Client: The target is the pyruvoyl-dependent arginine decarboxylase AaxB from Actinomycetes.

Target sequence: MDSAPLLDLGDDAASAAPPVGPRITVRTGSGTGRTRLSAFDAALRAAGVADLNLVTLSSVVPPGSTVVESHEPLAHTHGDRLWCVLASAGAEQHGEVVWAGLGWARETRGGAGVFVEHHSGSEEALRTQIALSLEDLCASRGWTAVESHTVVASAECVSDPVCALAVAAYEVQGWGTGG

Starting minibinder: SGFLDAMSSSERARLFLQLHEEAEEKLERDGDDRAFEAFEKNFFSAYRRGDYDAAYELYLDYFQ

A model of the two together, with the target as the first chain:
Amino acid sequence: MDSAPLLDLGDDAASAAPPVGPRITVRTGSGTGRTRLSAFDAALRAAGVADLNLVTLSSVVPPGSTVVESHEPLAHTHGDRLWCVLASAGAEQHGEVVWAGLGWARETRGGAGVFVEHHSGSEEALRTQIALSLEDLCASRGWTAVESHTVVASAECVSDPVCALAVAAYEVQGWGTGG
Amino acid sequence: SGFLDAMSSSERARLFLQLHEEAEEKLERDGDDRAFEAFEKNFFSAYRRGDYDAAYELYLDYFQ
């Protein structure tokens, strides 16, 4: 028996298996630095994405995606593009605390989903805002059976600037030879 | 109030997110981080416990 039938999954494109979506890794980071920019760089480094050029997406999770919380290394060359959703917040005043977070919801039947990104001075406010935003975005799409998740990061300024962030890393894209 | 309680949860979420956005715009204009942080904490805390009237009153007080 030849394995050729798998290459010809039939003449009905509508019955073809959906493409495998990206492996989206959600990570967090916080950091401090002598400037706001260096604190942001430190937070990106803690999240494992500091040497990538971040290209932000609006919020949509493709059907078939895998979304996991993971700090697994992202294979890349310095300066590659990272397609992502980013939540970040910084603080520069002594005693100031910032929270940044991502929430996402996936429709259980179709696997499509959305991210939301927010920041706040308190964890409770942040988590509530994320929950309300996910409820609103899901309602707009008519999604009633969803699975939702939240990650948060925080930082407290003692003397130097700080940053807290969360990143949903979709895809690393290098600079091609044709480009 | 009965109006806020009678809304669907999604309509209520949309409304209170819009109220929060207006408060963020005020923060951008006046730079009063301390006042905003106090408002935001109490506003979402009231909302989460189902006290929508209290959350709305906090919004009104923030704008005067």

Consultant: Every structure and outcome here comes from computational prediction, not from measurement.

Client: The first step is S45K, in binder helix 3. The starting design has no reliable pose, so S45 has no contacts to assign. Does this variant enhance binding?

Consultant: No, it reduces predicted binding. The pose stays uncertain, so contacts cannot explain why. The start remains the running best.

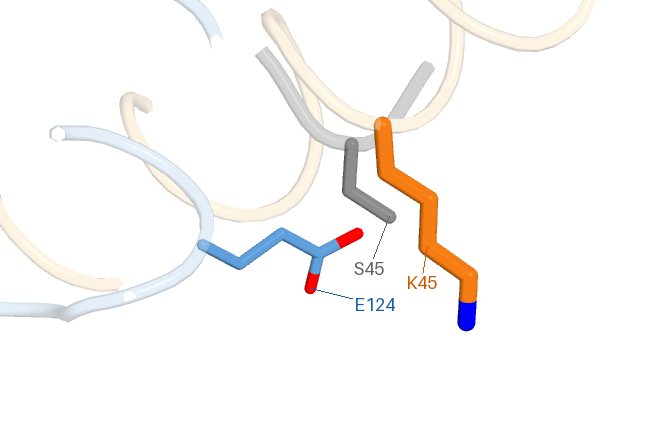
S45K near target E124, with the old side chain gray, the new one orange and target residues blue. The close-ups each come from a single predicted structure, whose polar contacts are dashed; the description keeps to bonds found in a majority of the models.

Client: Binder A13, in helix 2, likewise has no defined partner. Should I expect A13V to leave binding intact, or change it?

Consultant: Expect a large change for the better. The binder now takes a definite pose, with V13 against target L132. Valine's extra methyl groups probably fit that hydrophobic side chain more snugly. A13V is carried forward.

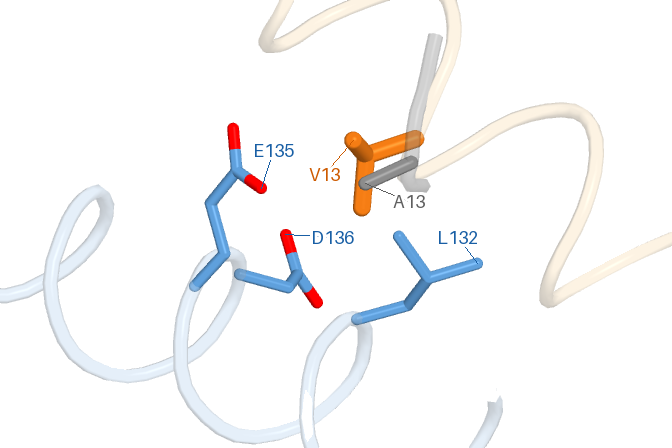
A13V with target L132, E135 and D136.

Client: Next come V13T, H20D and E37Y together. Binder V13 rests on target L132, H20 hydrogen-bonds to target Q129, and E37, in helix 3, grazes target G121. Is binding lower or higher afterward?

Consultant: Much lower, as modelled. T13 and D20 keep those partners, while Y37 hydrogen-bonds to target H119 and lies against S120 and G121. Binder S9 loses its hydrogen bond to target E135. A hydroxyl beside leucine, or aspartate facing an acidic surface, may be costly, but no single replacement can be blamed. None is kept.

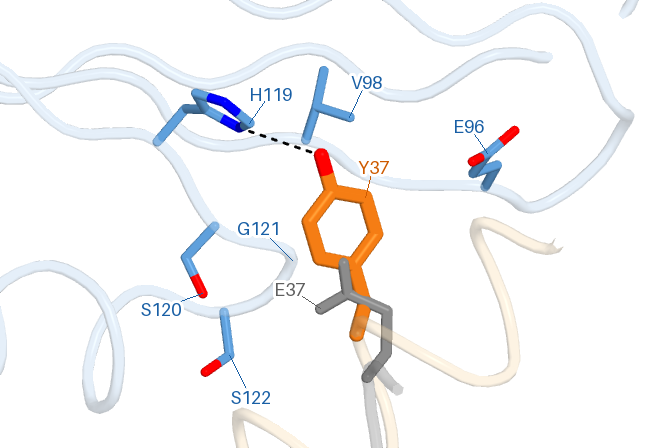
E37Y with target E96, H119, S120 and G121.

Client: Binder R14 forms a salt bridge with target D136 and a hydrogen bond to S140. Binder H20 bonds to target Q129, and S45 brushes target E124. Would R14Q, H20T and S45T together tighten or loosen the grip?

Consultant: Loosen it greatly, in the prediction, leaving no dependable pose. Losing arginine's charge pairing is a plausible cause, though the other replacements may contribute. The A13V design remains the running best.

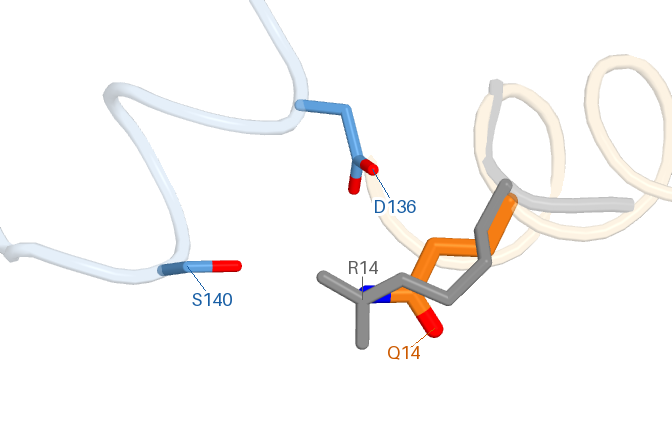
R14Q laid onto the earlier design's pose, with target D136 and S140.

Client: Binder R48, in helix 3, lies against target E124 and forms a salt bridge with it. Is the R48H variant predicted to be the better binder?

Consultant: No, predicted far worse. The binder adopts a different pose, where H48 meets target G48 and P73 and hydrogen-bonds to the backbone of target H71. Shorter and mostly uncharged, histidine apparently suits the original site poorly. R48 stays.

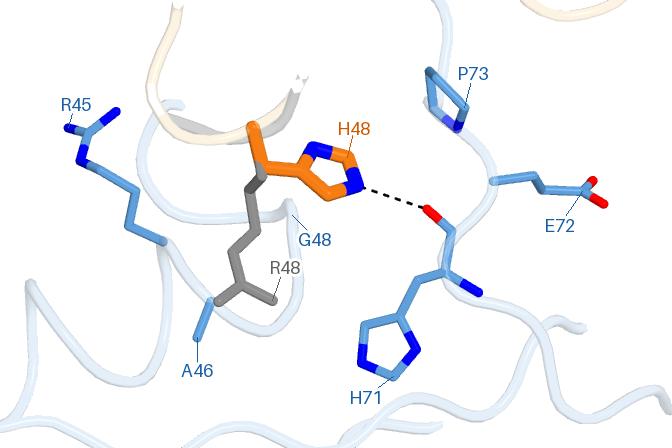
R48H with target G48, H71 and P73, the old binder laid onto the new pose.

Client: Binder S45 only skims target E124. Does the S45E variant enhance binding?

Consultant: No, it sharply reduces predicted binding. E45 finds no lasting partner, although binder V13 gains contact with target E135 and binder R48 hydrogen-bonds to target T128. Repulsion between the new carboxylate and target E124 is a likely cause. Serine stays.

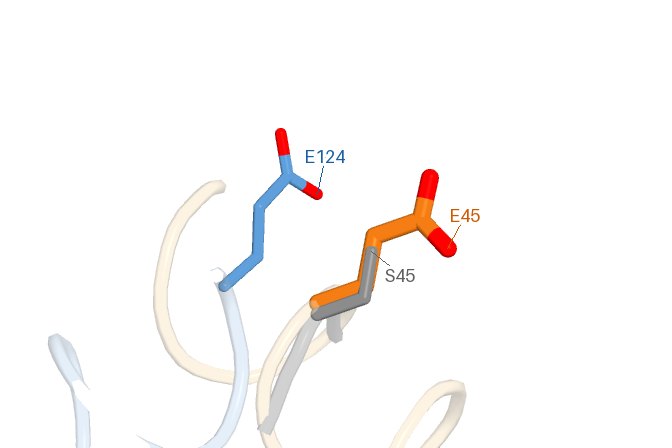
S45E with target E124.

Client: Binder E37 just reaches G121, in a target loop. Should I expect E37N to leave binding intact, or change it?

Consultant: Expect a change for the better. N37 touches that glycine just as lightly, so contacts don't explain the gain. Shedding a negative charge near an acidic target may help. E37N joins the running best.

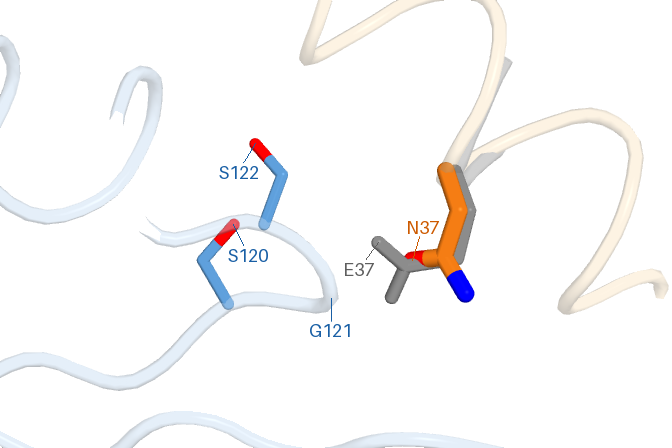
E37N with target S120, G121 and S122.

Client: Binder S10, in helix 2, makes glancing contact with target A139. Is binding lower or higher after S10L?

Consultant: Higher, by prediction. L10 settles onto target A139, and binder R14 now also presses against target D136, though binder S9 loses its hydrogen bond to target E135. Leucine probably buries alanine's methyl group better than serine can. S10L is kept.

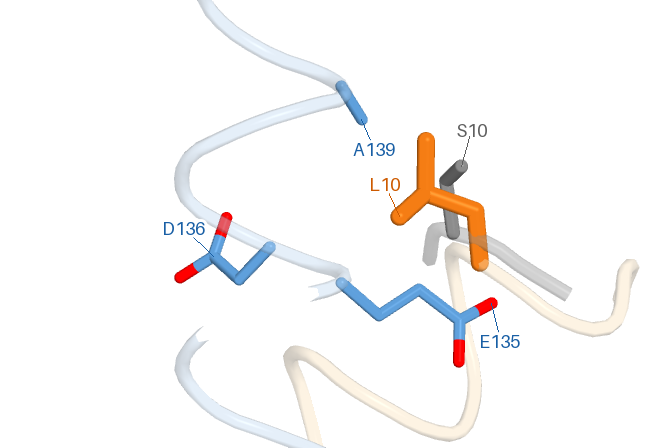
S10L with target E135, D136 and A139.

Client: Now D33T, R48V and F63M. In binder helix 3, D33 sits near the similarly charged target E96, and R48 pairs with target E124. F63, in binder helix 4, has no stable target contact. Would these tighten or loosen the grip?

Consultant: Tighten it, as computed. T33 grazes target E96, V48 rests on target T128, and M63 has no regular partner. Binder K41 loses its packing against target S122. Less repulsion and new nonpolar contact may outweigh the lost salt bridge, but the credit cannot be divided. All three are carried forward.

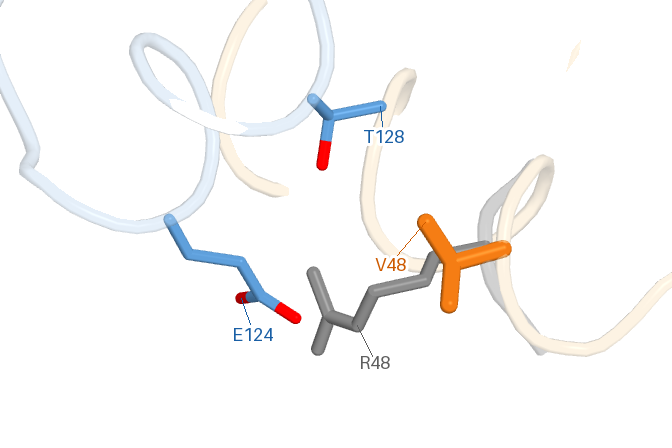
R48V with target E124 and T128.

Client: In helix 3, binder E40 hydrogen-bonds to target S120 and leans on A125. Binder K41 skims target S122 and A125, and binder S45 skims target E124. Is the variant with E40M, K41L and S45F predicted to be the better binder?

Consultant: No, predicted far worse, and its placement becomes uncertain. Three hydrophobic side chains may suit this largely polar patch badly, and methionine cannot reproduce glutamate's hydrogen bonding. Their separate effects are unknown, and all are dropped.

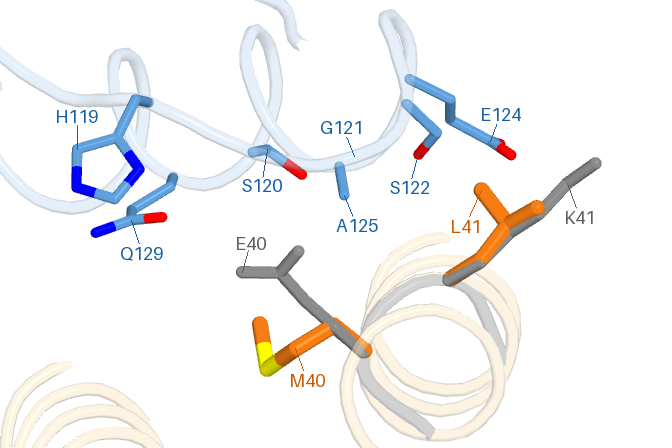
E40M and K41L laid onto the earlier design's pose, with target S120, S122 and A125.

Client: Back to binder S45 and its faint contact with target E124. Does the S45Q variant enhance binding?

Consultant: No, predicted binding is essentially unaltered. Q45 lies against target E124 and hydrogen-bonds to it. A neutral amide presumably avoids glutamate's repulsion, but its bond may merely replace one with water. The running best keeps serine.

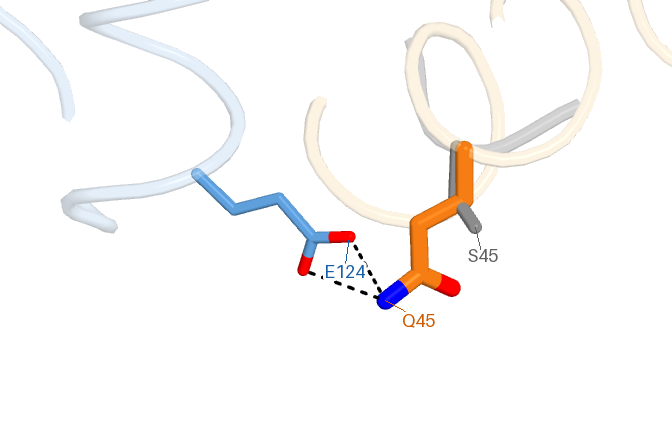
S45Q with target E124.

Client: Binder L17, in helix 2, nestles against target L132. Should I expect L17H to leave binding intact, or change it?

Consultant: Expect a large change for the worse. H17 still meets target L132, and also contacts target S133 and hydrogen-bonds to its backbone. Binder K41 regains its packing with target S122. These additions probably cannot repay burying a polar ring where two leucines meet. L17 stays.

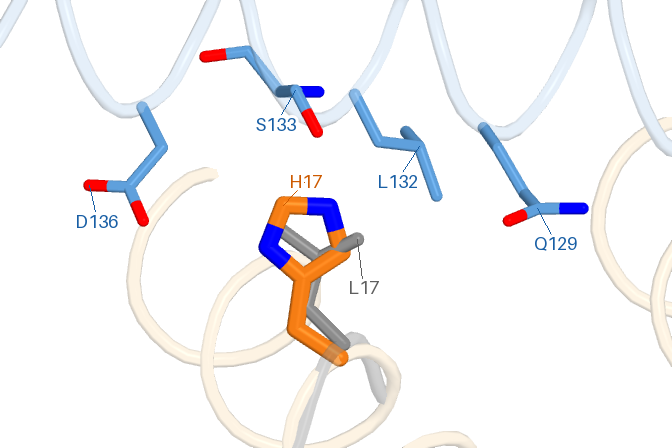
L17H with target Q129, L132, S133 and D136.

Client: Binder E24, further along helix 2, scarcely reaches target Q129. Is binding lower or higher after E24L?

Consultant: Neither; it is predicted to be essentially the same. L24 has no persistent target contact, while binder K41 again leans on target S122. The position seems too peripheral to matter much, and E24 stays.

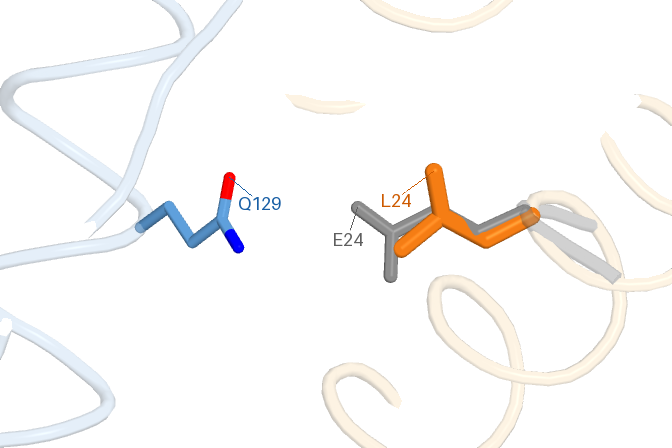
E24L with target Q129.

Client: Binder N37 lightly touches target G121. Would N37Y tighten or loosen the grip?

Consultant: Likely neither, according to the prediction. Y37 covers target S120 and G121, and binder K41 rests on target S122. This fits the idea that losing the charge at position 37 matters more than adding bulk. N37 stays.

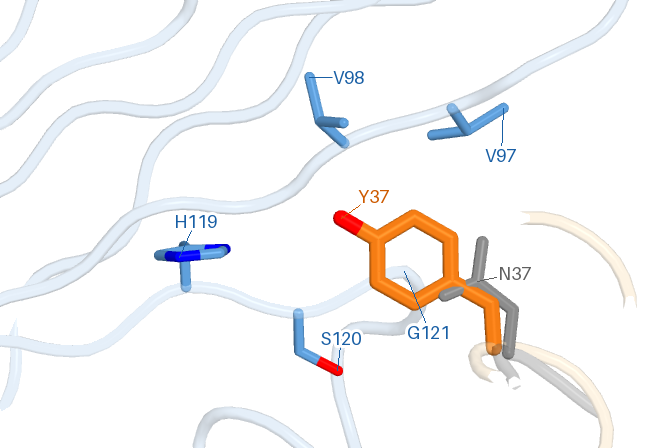
N37Y with target H119, S120 and G121.

Client: Binder V13 sits against target L132, while binder H20 and T33 brush target Q129 and E96, respectively. Is the variant with V13A, H20F and T33I predicted to be the better binder?

Consultant: No, predicted far worse. A13 still meets target L132, F20 lies on target Q129, and I33 grazes target E96. Binder L10 gains contact with target E135, and binder E40 adds packing with target S120 and a hydrogen bond to the G121 backbone. However, binder F44 loses target L132. Poorer enclosure of that leucine would fit the earlier A13V result, though this step isolates no replacement. None is kept.

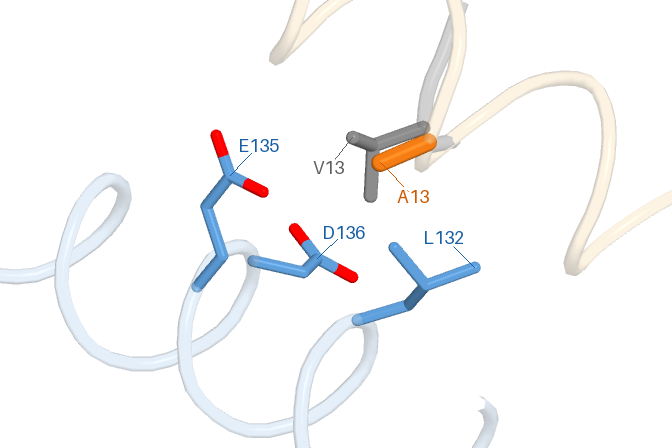
V13A with target L132, E135 and D136.

Client: Which design is best overall?

Consultant: The one carrying S10L, A13V, D33T, E37N, R48V and F63M. It is predicted to bind far better than the start, with a confidently modelled interface.

Its sequence: SGFLDAMSSLERVRLFLQLHEEAEEKLERDGDTRAFNAFEKNFFSAYVRGDYDAAYELYLDYMQ

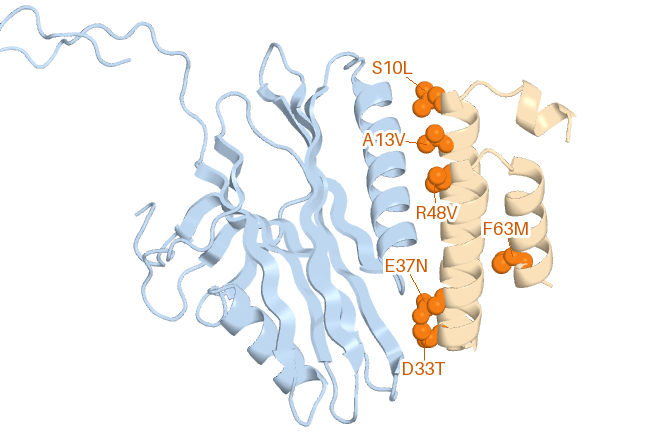
The final complex, with the target pale blue, the binder pale orange and side chains that differ from the start as orange spheres.

Client: What does this target want from a binder?

Consultant: The predictions favor a hydrophobic cluster around target L132, built from binder V13, L17, F44 and Y47, with F44 also spanning target A125, T128 and Q129. Valine is preferred to alanine at binder position 13, and leucine to histidine at 17. On either side, binder L10 covers target A139 and binder V48 meets target T128, although V48's own contribution is not isolated.

They also favor keeping the polar anchors: binder R14 for target D136 and S140, and binder E40 for target S120. That evidence is less direct, since both are replaced only in combinations. Neutral side chains suit binder position 37, and perhaps 33, while serine or glutamine suits 45.

The predictions disfavor polar groups in the hydrophobic cluster, histidine at binder position 48, and either glutamate or lysine at 45. Extra contacts at the rim do not by themselves improve predicted binding.